# Substitutions in a minibinder against a YwqK family antitoxin

The target is a YwqK family antitoxin from an Aureivirga toxin-antitoxin system, possibly a single domain of it. The site is a surface of β-strands, largely hydrophobic, bordered by loops rich in charged residues.

Target sequence: MKKVLFTISVLIGLGLSAQTKEPTYEKNEDLVKVTYYHDNGEVREQGFFKDKRLHGTWVKYNSNGEKVTLGNYYNGKKVGKWLFWQDDVLKEVNYDNNQVASVSKWKEASKVAYK

Starting binder, a helical protein of 84 residues: QEELQELRQMVERMVQFNLLNDPRAAKIFLRRLMQEVQQGGISKEEAKKLLKLFKQKVRQARAQQGQQGEESEDEQEAEEFLQQ

Structure prediction before any mutation:
């Protein structure tokens, strides 16, 4: 048995108390759904691969389960509208094959006074 | 005219990304809607139609998820503002 396999087995045994959840994969024909997790076990990031390239809807979550990044890949490249949360600002970026075509911000407006 | 199209696109993004029940996204949209009316960027009539559409989409999204929800405080605020 190679020394690398022995070392991995020992590290896994020593590291069980670390409680890091490994990514999960679900295959369906030419699509692979991947899920990455935060240290607390909640979903951190989820998306798809097609032909080993990033594809379809991709979503990132903060540790409270709120979506903080959303968008689409096609053939490994960012396409269309992407949404990014940063604090209380929602940024919308339009991509054309990974190239930024436009950027806009959905800023929370000041509360409107009545009357 | 650009203001109304921008607000419609915000609703489209919320539908696209299943954010209609996300209070952060809804708050941004609803407050921008009221601000545009206050600043004369859109008319109250245009805003009322868009708010009605938004509320319909929220109800549809909640029903599809098997959820029952009350109108949010931000939705109520926008409704009251537009009824001046």
């Amino acid at each position: 048995m190679k020394k690398v396999l022995f070392t991995i087995s020992v590290l896994i045994g020593l590291g069980l108390s670390a409680q890091t959840k490994e990514p999960t994969y679900e295959k369906n024909e030419d699509l692979v759904k991947v899920t990455y997790y935060h240290d607390n076990g909640e979903v951190r990031e989820q998306g798809f691969f097609k032909d080993k390239r990033l594809h379809g809807t991709w979503v990132k979550y903060n540790s409270n389960g709120e979506k903080v990044t959303l968008g689409n890949y096609y053939n490994g490249k960012k396409v269309g509208k992407w949404l990014f949360w940063q604090d209380d600002v929602l940024k919308e970026v339009n991509y054309d094959n990974n190239q930024v075509a436009s950027v806009s911000k959905w800023k929370e407006a000041s509360k409107v006074a009545y009357k | 005219q650009e203001e109304l199209q921008e607000l419609r696109q915000m609703v489209e993004r919320m539908v696209q990304f299943n954010l209609l029940n996300d209070p952060r996204a809804a708050k941004i949209f609803l407050r921008r809607l009221m601000q545009e009316v206050q600043q004369g960027g859109i008319s109250k009539e245009e805003a009322k139609k868009l708010l009605k559409l938004f509320k319909q989409k929220v109800r549809q999204a909640r029903a599809q998820q098997g959820q029952q929800g009350e109108e949010s405080e931000d939705e109520q605020e926008a409704e009251e503002f537009l009824q001046q």

All structures and binding effects described here are model predictions, not laboratory measurements. Each mutant is made from, and compared with, the baseline, the best design up to that point. Substitutions always refer to the binder.

## Arg24→Lys

Arg24→Lys is strongly disfavored by the calculation. In helix 2, Arg24 forms a salt bridge with target Glu66, hydrogen-bonds to the Lys67 backbone and rests against Trp85. The mutant cannot be placed reliably. Lysine keeps the charge, so arginine's flat guanidinium group, with its several hydrogen-bond donors, is probably what matters.

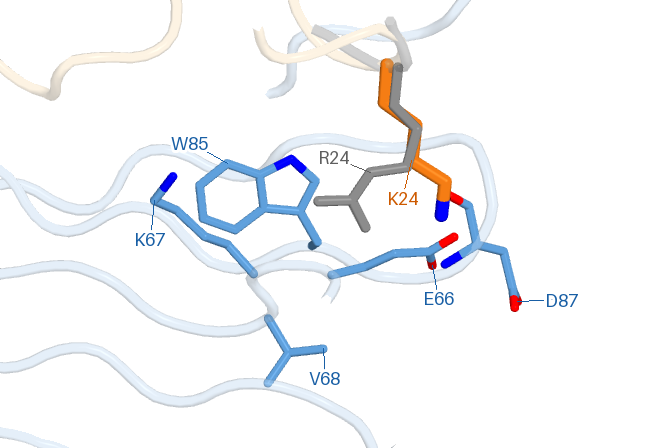
Arg24→Lys near target Glu66, Lys67 and Trp85, with the old side chain gray, the new one orange and target residues blue. These views use one predicted model apiece and draw its polar contacts as dashes; the description keeps to bonds found in a majority of the models.

## Met10→Asp/Arg31→Leu

The calculation strongly disfavors Met10→Asp/Arg31→Leu. Met10 in helix 1 lies against target Trp106, and Arg31 in helix 2 pairs with Glu108. No dependable complex emerges for the mutant. Either a carboxylate beside the tryptophan or the loss of the ion pair could be responsible.

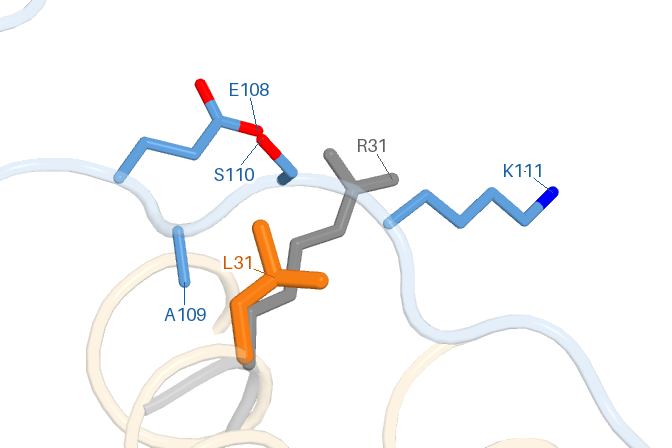
Arg31→Leu near target Glu108 and Lys111, with the mutant superposed on the earlier design's pose.

## Gln38→Arg

Gln38→Arg is favored and becomes the baseline. Gln38 in helix 2 only grazes target Val112, and arginine finds no lasting partner. Elsewhere, binder Arg32 gains contact with target Glu108, Ala109 and the Lys107 backbone, while binder Lys27 loses its salt bridge to Glu108. Any benefit appears indirect.

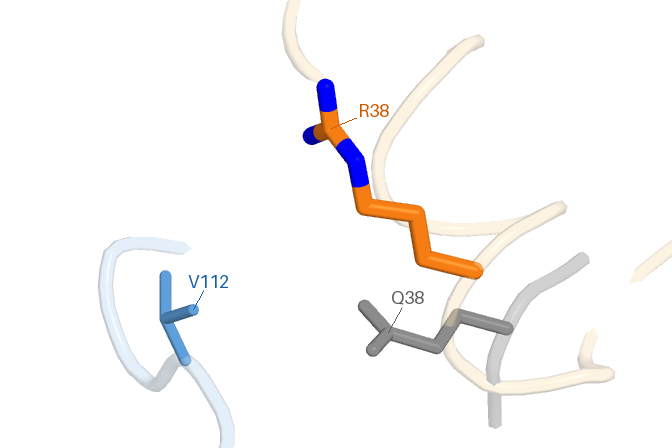
Gln38→Arg beside target Val112.

## Phe17→Met

Phe17→Met is heavily disfavored by the calculation. Phe17 in helix 1 covers target Leu70, Gly71, Lys81 and Leu83, whereas the mutant's placement is uncertain. A rigid ring probably fills the space over the glycine better than a flexible chain does.

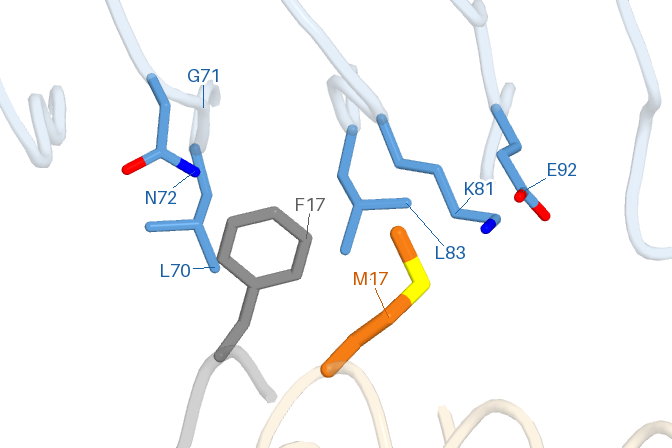
Phe17→Met near target Leu70, Gly71, Lys81 and Leu83.

## Arg13→Leu

The calculation favors Arg13→Leu, which is carried forward. Arg13 in helix 1 forms a salt bridge with target Glu92 and touches Trp106, but sits close to the like-charged Lys81. Leucine instead packs against target Leu83. Relieved repulsion and the new hydrophobic contact plausibly outweigh the lost ion pair and some lost packing by neighboring binder residues.

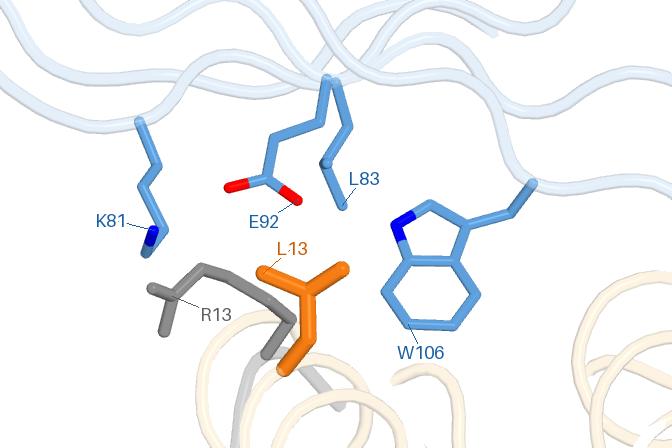
Arg13→Leu among target Lys81, Leu83, Glu92 and Trp106.

## Arg31→Lys

Arg31→Lys is neither favored nor disfavored, and the baseline keeps arginine. Both side chains lie against target Glu108, suggesting that either long, positive residue suits this acidic neighbor.

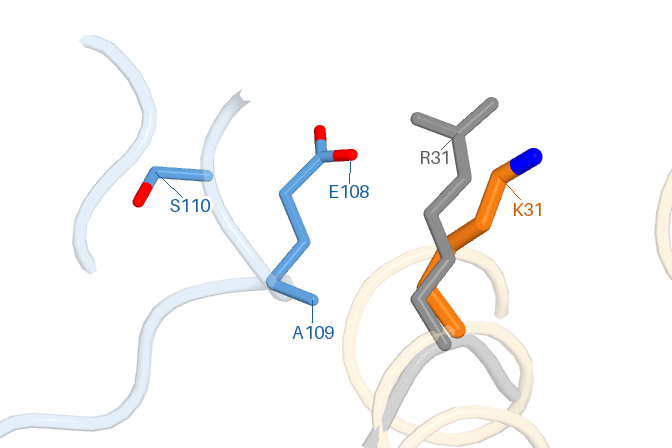
Arg31→Lys near target Glu108, Ala109 and Ser110.

## Phe17→Trp

For Phe17→Trp, the calculation is strongly unfavorable. Tryptophan retains target Leu70 and Leu83 and touches Gly71, but the packing on Lys81 and a backbone hydrogen bond with Lys67 disappear. Taken with the methionine mutant, this suggests that the position needs phenylalanine's particular shape, beyond hydrophobicity or aromaticity.

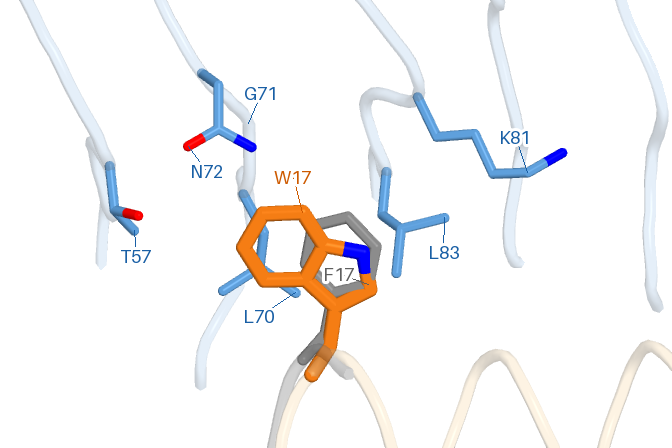
Phe17→Trp near target Leu70, Gly71, Lys81 and Leu83.

## Gln9→Arg/Arg38→Gln

Gln9→Arg/Arg38→Gln is favored by the calculation and becomes the baseline. Gln9 in helix 1 has no persistent contact, whereas Arg9 packs against target Trp106 and forms a salt bridge with Glu92, the former partner of binder Arg13. The restored Gln38 merely brushes target Val112 and Ala113. The contacts point to Arg9, although this mutant does not separate the substitutions.

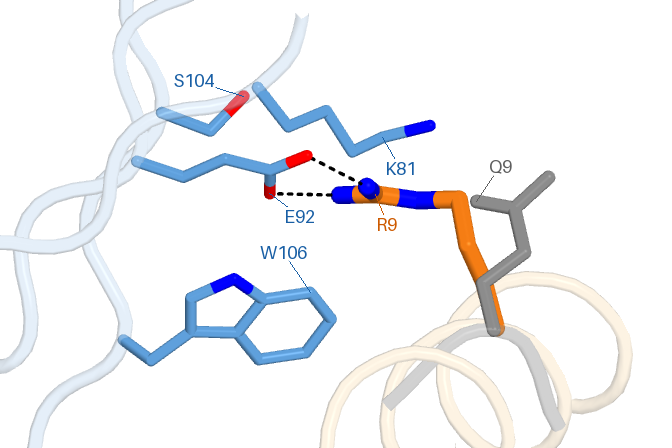
Gln9→Arg near target Lys81, Glu92 and Trp106.

## Ile42→Val

The calculation is indifferent to Ile42→Val, which is not retained. Neither side chain at this loop position engages the target, consistent with a trimmed methylene having little effect.

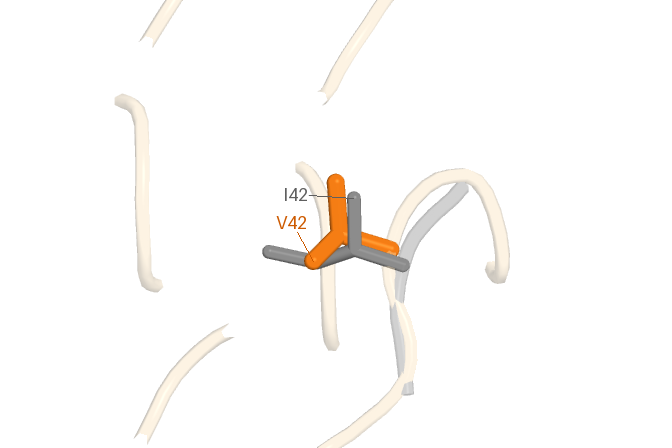
Ile42→Val, with no target residue close enough to be drawn.

## Glu80→Ala

Glu80→Ala is essentially neutral and leaves the baseline unchanged. This helix 4 position has no stable target contact before or after, so its charge appears dispensable.

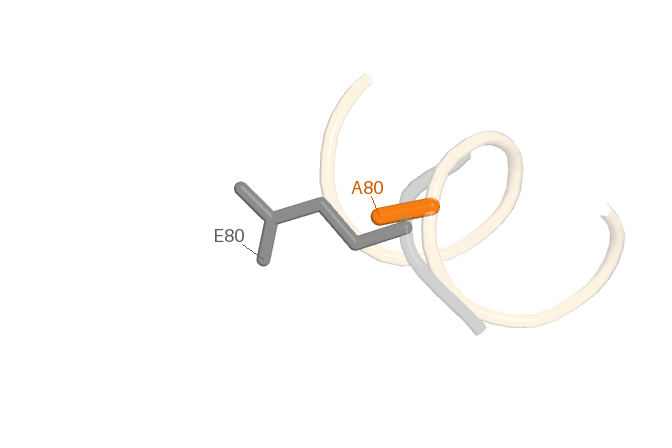
Glu80→Ala, with no target residue near enough to appear.

## Arg9→Met

Arg9→Met is disfavored by the calculation. The salt bridge to target Glu92 and the packing on Trp106 both vanish, and methionine gains nothing in return. A long, uncharged chain seems insufficient here.

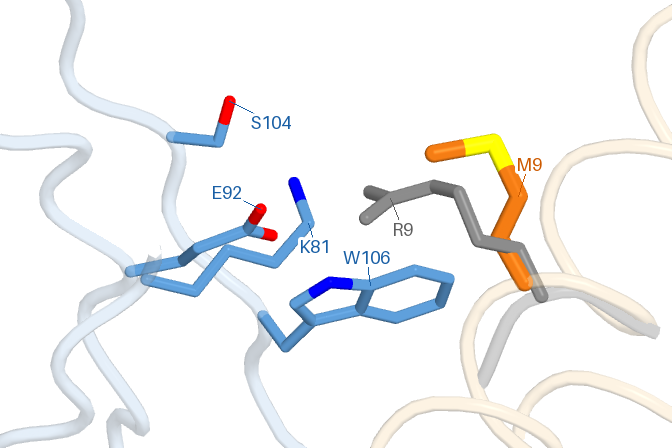
Arg9→Met near target Glu92, Ser104 and Trp106.

## Ala25→Phe

The calculation disfavors Ala25→Phe. Ala25 in helix 2 sits against target Trp85, and phenylalanine keeps that contact while also reaching Leu90. Binder Leu19 gains target Leu70, but binder Arg9 loses Trp106. The bulky ring may shift the binder, so added hydrophobic contact need not improve predicted binding.

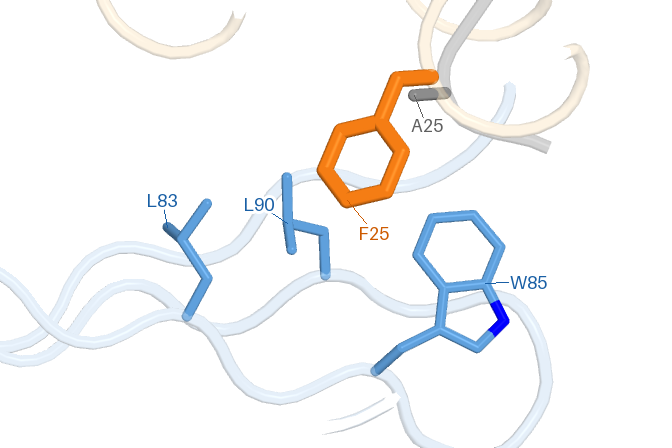
Ala25→Phe near target Leu83, Trp85 and Leu90.

## Arg9→Lys

Arg9→Lys is disfavored. Despite its positive charge, lysine maintains neither the salt bridge to target Glu92 nor the contact with Trp106. Since methionine also loses both, arginine's reach and planar charged group probably allow it to serve the two partners at once.

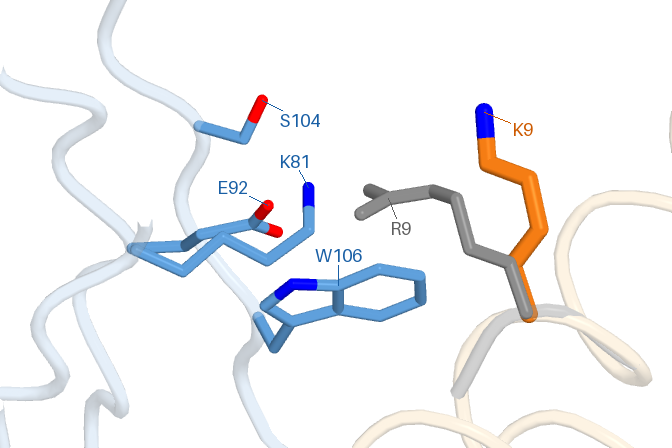
Arg9→Lys near target Glu92, Ser104 and Trp106.

## Phe17→Lys/Leu19→Thr/Gln35→Phe/Glu77→Pro

Phe17→Lys/Leu19→Thr/Gln35→Phe/Glu77→Pro is strongly disfavored by the calculation, and no credible complex results. In the baseline, Phe17 packs on target Leu70, Lys81 and Leu83, and Gln35 on Ala109, while Leu19 and Glu77 make only glancing contacts. Lysine at the sensitive position 17, beside target Lys81, is a likely liability, and proline may disrupt helix 4. No substitution is isolated, however.

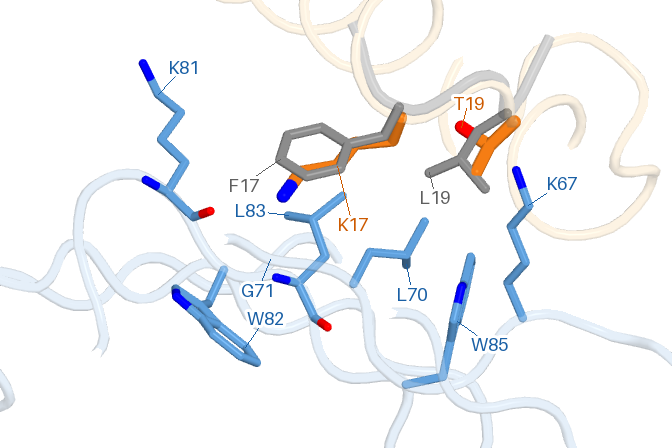
Phe17→Lys and Leu19→Thr near target Lys67, Leu70, Lys81, Leu83 and Trp85, with the mutant superposed on the earlier design's pose.

## Met10→Phe/Leu19→Gln/Ala78→Leu/Phe81→Leu

The calculation favors Met10→Phe/Leu19→Gln/Ala78→Leu/Phe81→Leu, making it the baseline. Phe10 keeps methionine's contact with target Trp106. In the loop after helix 1, Leu19 only skims the surface, whereas Gln19 packs against target Leu70 and hydrogen-bonds to Trp85. In helix 4, position 78 stays out of contact, and binder residue 81 loses target Val112.

Elsewhere, binder Met14 reaches target Leu90, binder Lys27 pairs with target Asp88, and binder Arg32 meets target Trp106. The Gln19 hydrogen bond is a plausible contributor, but credit belongs to the set as a whole.

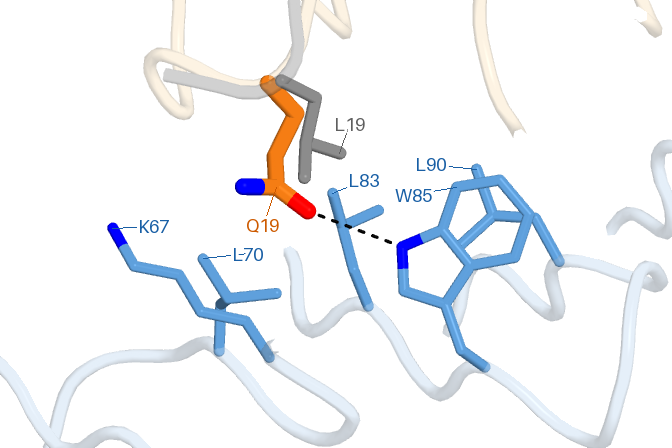
Leu19→Gln near target Lys67, Leu70, Leu83, Trp85 and Leu90.

## Ile28→Asn

Ile28→Asn is sharply disfavored by the calculation. Ile28 in helix 2 nestles against target Trp85, Trp106 and Lys107, and the mutant has no trustworthy binding geometry. A polar amide probably cannot replace a branched hydrocarbon between the tryptophans.

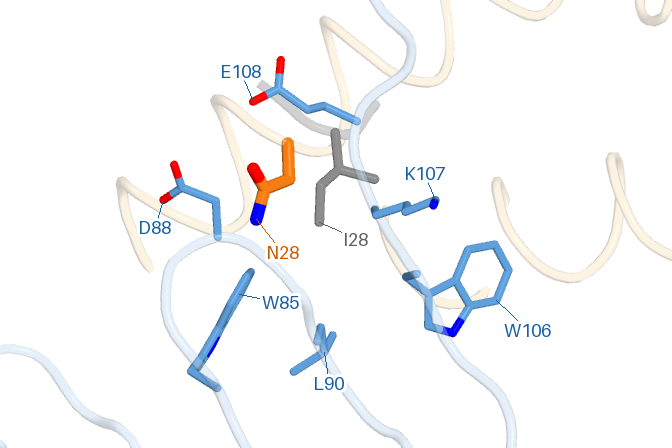
Ile28→Asn near target Trp85, Trp106 and Lys107, with the mutant superposed on the earlier design's pose.

## Final design and the target's preferences

The best design carries Gln9→Arg/Met10→Phe/Arg13→Leu/Leu19→Gln/Ala78→Leu/Phe81→Leu. The calculation favors it strongly over the starting binder and models its interface with confidence.

Final sequence: QEELQELRRFVELMVQFNQLNDPRAAKIFLRRLMQEVQQGGISKEEAKKLLKLFKQKVRQARAQQGQQGEESEDEQELEELLQQ

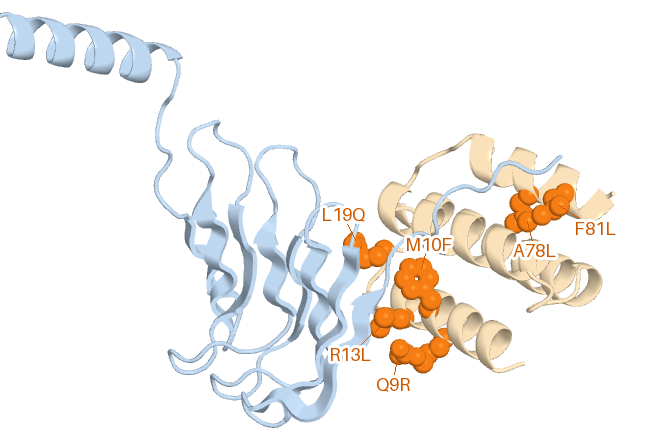
The final complex, with the target pale blue, the binder pale orange and side chains that differ from the start as orange spheres.

The predictions favor a closely fitted hydrophobic center, formed by binder Phe17 over target Leu70 and Leu83, binder Leu13 against Leu83, and binder Ile28 between Trp85 and Trp106. Position 25 does better small, as alanine against Trp85. Phe10 on target Trp106 and Gln19 bonded to Trp85 are compatible with this center, though they are tested only in combination.

Around the center, the predictions favor arginine at binder position 9, for target Glu92 and Trp106, and at position 24, for the Lys67 backbone and Trp85. Lysine replaces neither, although it is tolerated at position 31 beside target Glu108. Binder positions 42 and 80 appear to contribute little.

The calculations argue against replacing Phe17, making position 28 polar, placing a bulky ring at position 25, or keeping arginine at position 13, where it crowds the positive charge of target Lys81.